Target, a DUF3892 domain-containing protein from Methanothrix: MTTDLVIIAVNYNKIKKHIENVKGSGGLIFSRQEVVNLLKSGKKITTVQGAEVSIVNVHGIEYIRTDKNSIEEDNLGELPTF

Starting minibinder, 82 residues: SLAARALRAFRRAFSAAILALLFKGKGSEHMNPADFSISELKALVNAYREMRKETGSLSSVSESNLKYVESILREKLKRAAQ

Co-folded model of the target and the binder:
């Protein structure tokens, strides 16, 4: 199983409490929309804990989550922030 | 305005091209620029610079990524010259 991107940290929008950016294990930073686009293109993305990241669509709005629950927020688990 | 929409479209196109370059590199395991060849790093640096030139600016995230990739390229060029 080959992982295309491993997320090691997240940057939250402190006001909206959603993920703005993620940092990959190789040191590059990706926007939330880039992560969504990568997932839609079939890329396999995990967190450093090994949890697979997927898109959860709730009422037409796309969220990124590791637990696949239909909750209206991003959640990649417990990761350092930057 | 129409000009603002055109600019956003250009940024999306450049961002997509940059993502495509990131996945063409040998670093498919972790998307790690340290594992990219000099040729791949040059292409990536050029793509960021072209985006900045054609759209007038880069986001702070893209500027950070560009500086990071440039530092890796500089190090690899130095080593190749030894």
């Amino acid at each position: 199983m080959t992982t295309d991107l491993v997320i090691i940290a997240v940057n939250y929008n402190k006001i909206k409490k959603h993920i703005e950016n993620v940092k990959g294990s190789g040191g590059l930073i990706f926007s939330r929309q880039e992560v969504v686009n990568l997932l839609k293109s079939g890329k396999k993305i995990t967190t450093v804990q090994g949890a697979e990241v997927s898109i959860v669509n709730v009422h037409g709005i796309e969220y990124i989550r590791t637990d696949k629950n239909s909750i209206e927020e991003d959640n990649l688990g417990e990761l350092p922030t930057f | 305005s129409l000009a603002a929409r055109a600019l956003r479209a250009f940024r999306r196109a450049f961002s997509a091209a940059i993502l495509a370059l990131l996945f063409k590199g040998k670093g498919s395991e972790h998307m790690n620029p340290a594992d990219f060849s000099i040729s791949e790093l040059k292409a990536l640096v050029n793509a960021y610079r072209e985006m900045r030139k054609e759209t007038g600016s880069l986001s702070s995230v893209s500027e950070s990524n560009l500086k990071y990739v440039e530092s890796i390229l500089r190090e690899k060029l130095k080593r190749a010259a030894q």

The site centers on the target's G27–F30 strand, flanked by helix residues E34 and L38 and by D4, V6, G26 and K43. The binder meets it with helix 1 (L19, L22), the following loop (F23, H30–P33) and helix 3 (V61, N65, Y68). Every structure and binding effect here is computed, not measured.

Each round alters the incumbent, the best design so far. Residues belong to the binder unless marked as the target's.

## Round 1

Q: P33 rests on target G26 and L28, while N65 touches target L28 and I29 and hydrogen-bonds to the latter's backbone. What do P33M and N65Y do?

A: Predicted binding is far weaker, with no reliable placement of the binder. Losing proline's rigidity or asparagine's hydrogen bond could each be responsible.

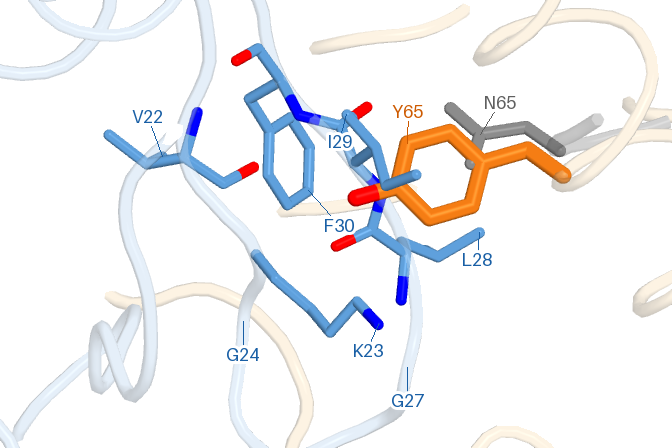
N65Y laid onto the earlier pose near target L28, I29 and F30, with the old side chain gray, the new one orange and target residues blue. These views use one predicted model apiece and draw its polar contacts as dashes; the description keeps to bonds found in a majority of the models.

## Round 2

Q: S28 has no lasting target contact, and V69 grazes target L28. How do S28N and V69W fare?

A: The pair greatly weakens predicted binding and leaves the pose uncertain. The old contacts explain little, though tryptophan may be too bulky here.

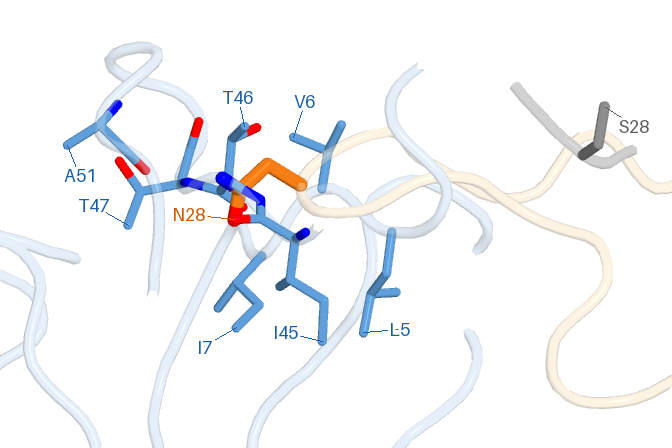
S28N laid onto the earlier pose, with target L5, V6 and I7.

## Round 3

Q: M31 lies against target F30, and N65 bonds to the backbone of target I29. What follows from M31H and N65L?

A: Predicted binding is about the same, and the incumbent stays. The binder adopts a different pose in which neither new residue holds a contact, so the tie says little about their fit in the original arrangement.

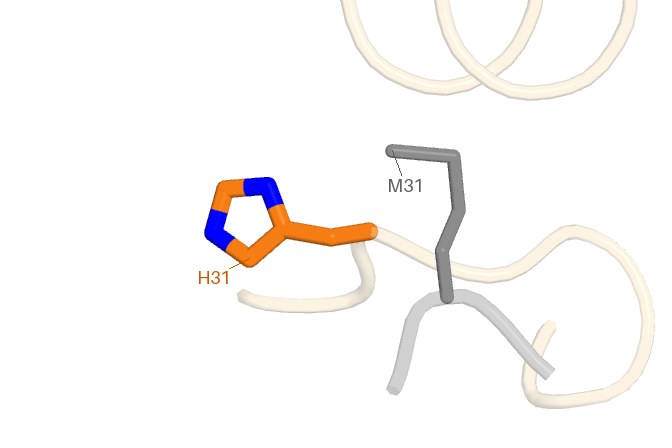
M31H, with the old binder laid onto the new pose and no target residue near enough to draw.

## Round 4

Q: H30 touches target V6, while E40 in helix 2 has no stable contact. What about H30L with E40D?

A: There is little change in predicted binding, so neither is kept. L30 reaches target F30 and forms a backbone hydrogen bond with target D4, but M31 leaves target F30 and N32 leaves target G26. Gains and losses may cancel.

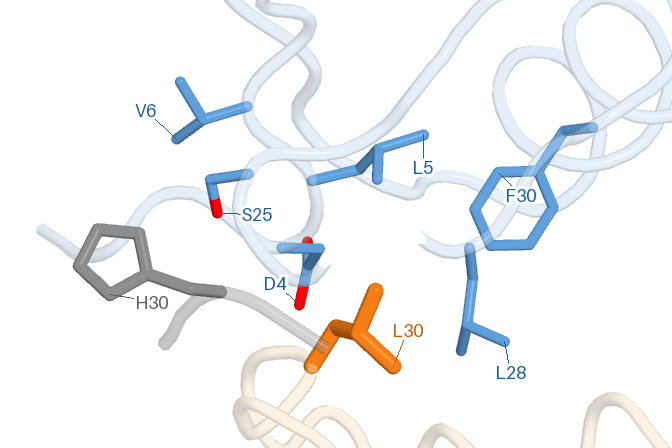
H30L with target D4, V6 and F30.

## Round 5

Q: M31 sits on target F30, and P33 on target G26 and L28. What happens with M31L and P33D?

A: Predicted binding becomes much weaker, and no dependable pose emerges. Aspartate would bring charge beside a hydrophobic leucine, a plausible cost, though M31L may contribute.

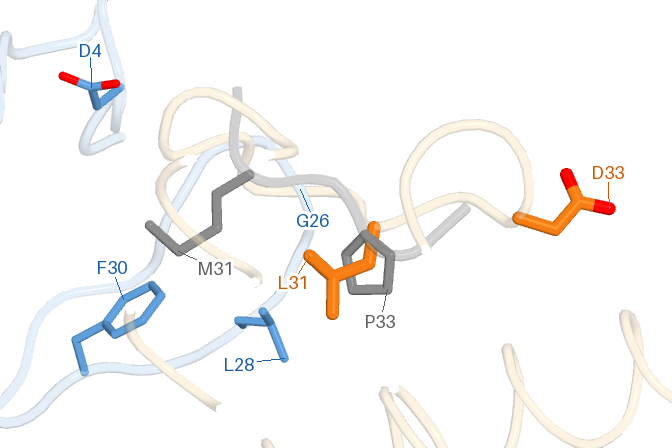
M31L and P33D laid onto the earlier pose, with target G26, L28 and F30.

## Round 6

Q: S15 in helix 1 only brushes target E34, and L44 in helix 2 makes no steady contact. How does the design respond to S15R and L44I?

A: Predicted binding is stronger, and both substitutions enter the incumbent. R15 forms a salt bridge with target E34, M31 adds contact with target L28, and I44 stays off the interface. The longer reach at position 15 probably helps, although the substitutions are not tested separately.

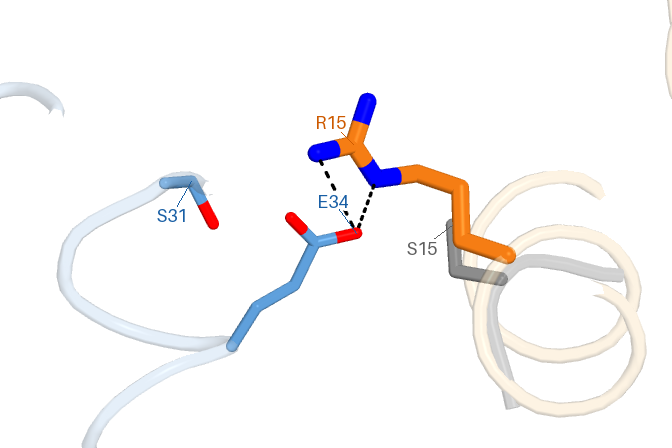
S15R with target S31 and E34.

## Round 7

Q: H30 rests against target V6, and E54 has no regular target partner. What comes of H30E and E54A?

A: The result is weaker predicted binding. E30 retains target V6 and hydrogen-bonds to target S25, but N32 loses target G26. A negative charge near target D4 may be unfavorable, or E54A may affect the binder's own fold.

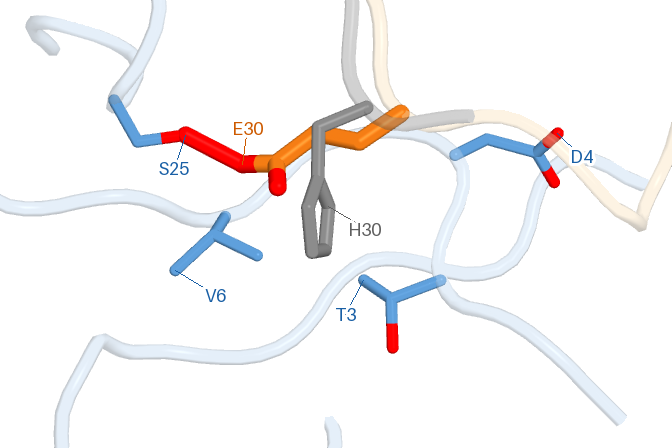
H30E with target D4, V6 and S25.

## Round 8

Q: L19 nestles among target F30, E34 and L38, while S64 skims target I29. What is the effect of L19K and S64W?

A: Predicted binding weakens sharply. W64 gains contact with target G27 and I29, but K19 keeps only target L38. R15's salt bridge and L22's contact with target F30 also disappear. A charged side chain likely suits this largely hydrophobic patch poorly.

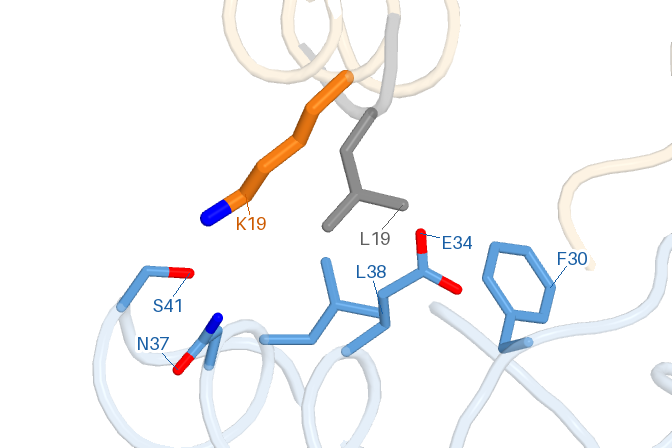
L19K with target F30, E34 and L38.

## Round 9

Q: A4 has no sustained contact, R15 pairs with target E34, and E29 lightly touches target T3 and D4. Where do A4R, R15I and E29G lead?

A: They give stronger predicted binding, and all three are carried forward. I15 packs against target E34, so the salt bridge appears dispensable. R4 stays off the interface, G29 grazes target T2 and T3, and F23 gains a backbone hydrogen bond to target K43.

In this design, H30 and M31 also pair backbones with target T3 and D4, respectively. Glycine may help the loop settle by adding flexibility and removing a negative charge near target D4, but no substitution can be credited alone.

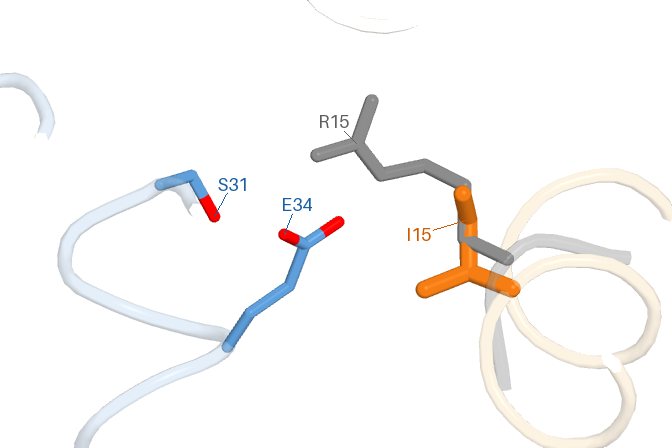
R15I with target S31 and E34.

## Round 10

Q: M31 covers target L28 and F30, P33 meets target G26 and L28, and Y68 lies on target G27 and L28 while hydrogen-bonding to the target's G26 backbone. How do M31R, P33Y and Y68I fare?

A: Far weaker binding is predicted, without a trustworthy pose. Added charge, added bulk and a lost hydroxyl all converge around target L28, and any could be at fault.

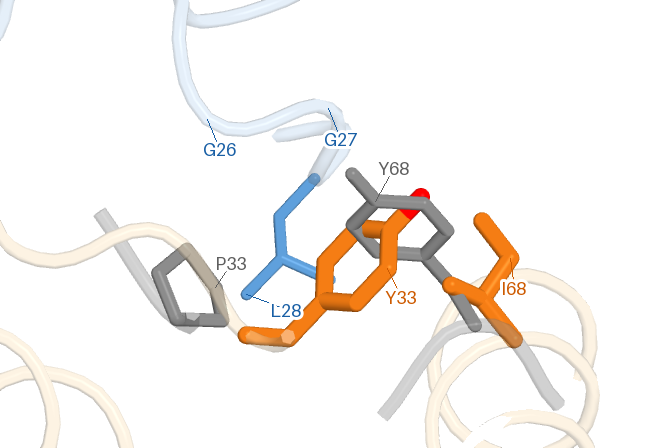
Y68I and P33Y with target G26, G27 and L28.

## Round 11

Q: L22 presses against target L28 and F30, whereas K67 has no persistent contact. What do L22R and K67R bring?

A: Predicted binding is much weaker, and the binder finds no convincing position. K67R is conservative, so the likelier cause is arginine's charge against two hydrophobic target side chains.

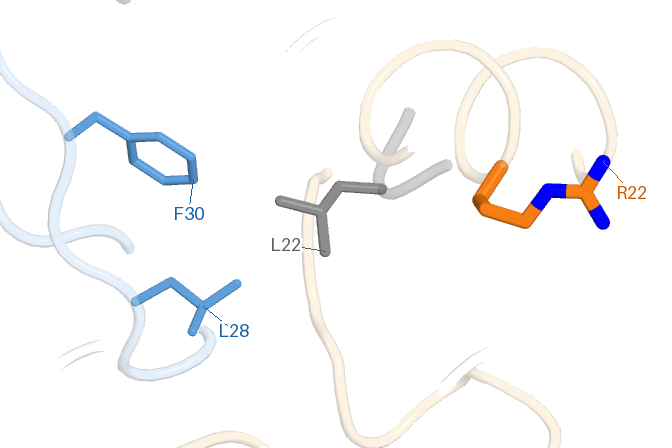
L22R laid onto the earlier pose, with target L28 and F30.

## Round 12

Q: I15 leans on target E34, K26 has no stable contact, and Y68 bonds to the target's G26 backbone. What happens with I15R, K26A and Y68H?

A: Predicted binding weakens. H68 preserves tyrosine's contacts, but R15 now only grazes target E34. The hydrogen bonds from F23 to target K43 and from H30 to target S25 vanish. Arginine's salt bridge therefore seems to depend on the surrounding sequence.

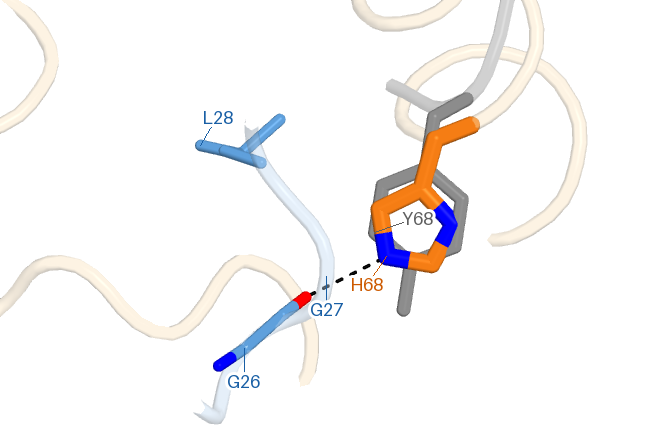
Y68H with target G26, G27 and L28.

## Round 13

Q: H30 contacts target D4 and V6 and hydrogen-bonds to target T3 and S25. M31 bonds to target D4 and covers target L28 and F30. What follows from H30M and M31L?

A: Binding is predicted to be far weaker. M30 retains only target V6, while L31 trades target L28 for L38. F23 and K24 gain contacts, but I15 and L19 lose target E34, and L19 also leaves target F30. The altered loop seems to pull helix 1 out of place.

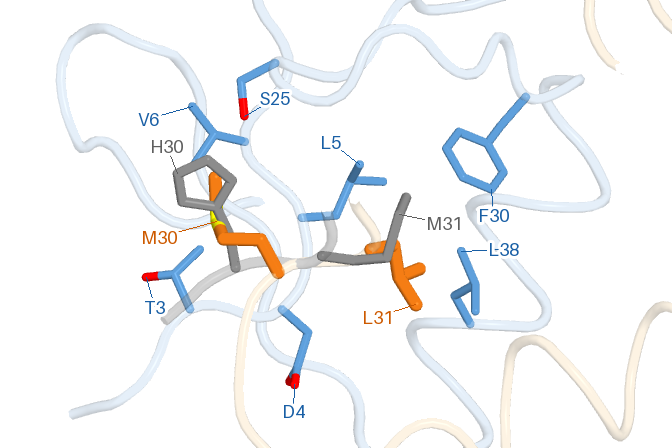
H30M and M31L with target T3, D4, V6, S25, F30 and L38.

## Round 14

Q: L19 and F23 share target F30 and L38, F23 also reaches target D4, L5 and K43, and N65 bonds to target I29. What about L19F, F23Y and N65G?

A: Predicted binding is greatly weakened, with no credible pose. The larger side chains may crowd the hydrophobic patch, while glycine removes a side-chain hydrogen bond and may loosen helix 3.

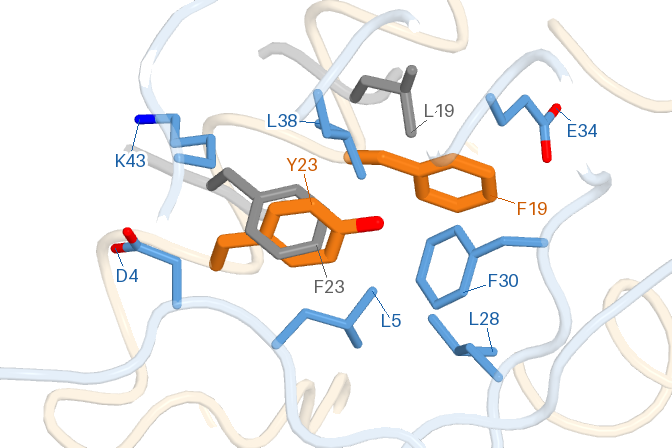
L19F and F23Y with target L5, F30, E34 and L38.

## Round 15

Q: L19 contacts target F30, E34 and L38, and N65 hydrogen-bonds to the target's I29 backbone. What do L19V and N65D do?

A: Much weaker predicted binding results, and the placement is unresolved. Valine may be too short to fill leucine's space. Aspartate matches asparagine's shape but lacks its hydrogen-donating amide, which may matter against a strand backbone.

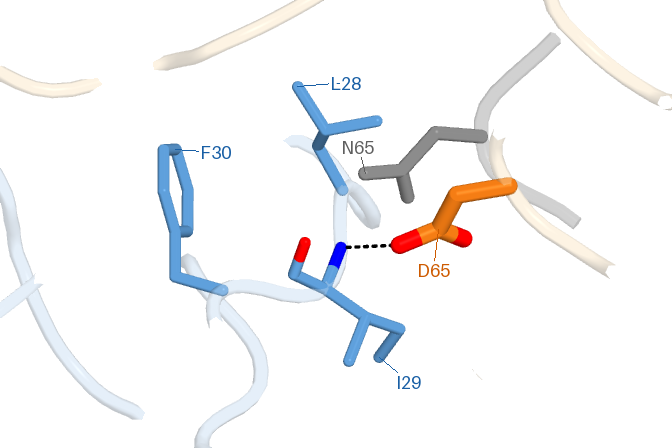
N65D with target L28, I29 and F30.

## Round 16

Q: I15 touches target E34, F23 spans target D4, L5, F30, L38 and K43, and Y68 bonds to target G26. How do I15H, F23H and Y68L fare?

A: Together they weaken predicted binding. H15 only skims target E34, H23 keeps just target K43, and L68 retains packing without the hydrogen bond. M31 gains target L38, but H30 loses target T3, D4 and S25. A smaller, more polar ring at position 23 probably fills the hydrophobic patch less well.

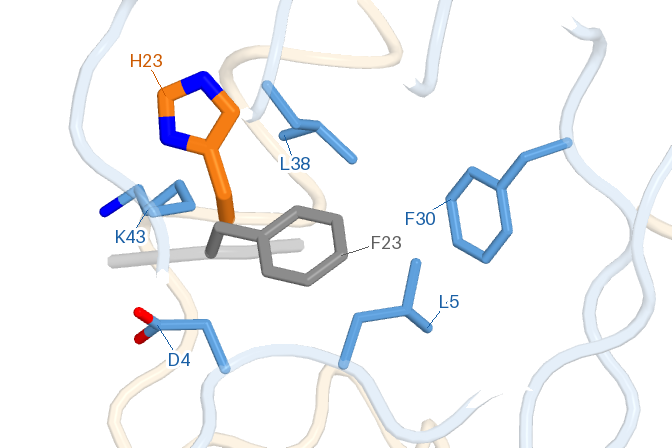
F23H with target D4, L5, F30, L38 and K43.

## Round 17

Q: F23 and M31 both contact target D4 and F30, while P33 sits on target G26 and L28. What comes of F23Y, M31I and P33Q?

A: Predicted binding is far weaker, and no pose is well supported. An extra hydroxyl, a branched side chain and the loss of proline could each disturb this loop.

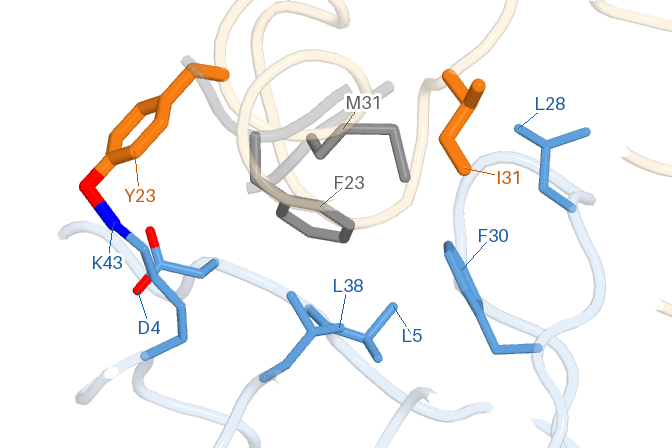
F23Y and M31I with target D4, L5, L28, F30 and L38.

## What this target wants

The best design comes from round 9 and differs from the start by A4R, S15I, E29G and L44I. Its predicted binding is far stronger than the starting design's, and its interface is modelled with confidence.

Final sequence: SLARRALRAFRRAFIAAILALLFKGKGSGHMNPADFSISELKAIVNAYREMRKETGSLSSVSESNLKYVESILREKLKRAAQ

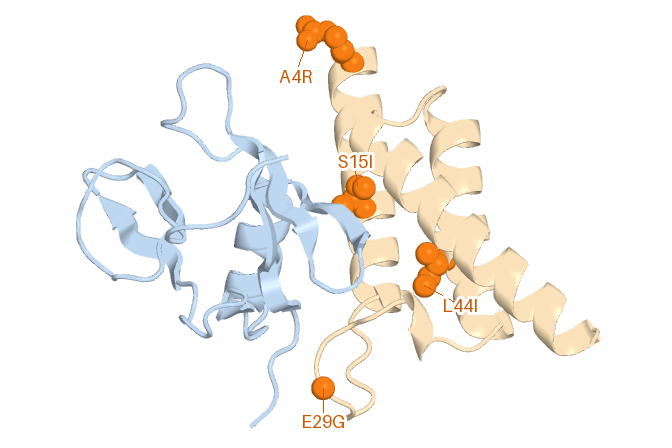
The final complex, with the target pale blue, the binder pale orange and side chains that differ from the start as orange spheres.

The predictions favor hydrophobic cover for target L28, F30 and L38, supplied by L19, L22, F23 and M31. Beside this patch, I15 rests on target E34, and a salt bridge is not required.

They also favor a loop that meets the target's backbone: H30 and M31 bond to target T3 and D4, with flexible G29 before them and rigid P33 after. On helix 3, V61 covers target I29, while N65's amide and Y68's hydroxyl suit the backbone of target I29 and G26.

The changes to avoid are charge at positions 19 and 22, a larger or smaller residue at 19, a more polar ring at 23, and replacement of P33 or Y68. All accompany weaker predicted binding, but always alongside other substitutions, so each position's role remains an inference.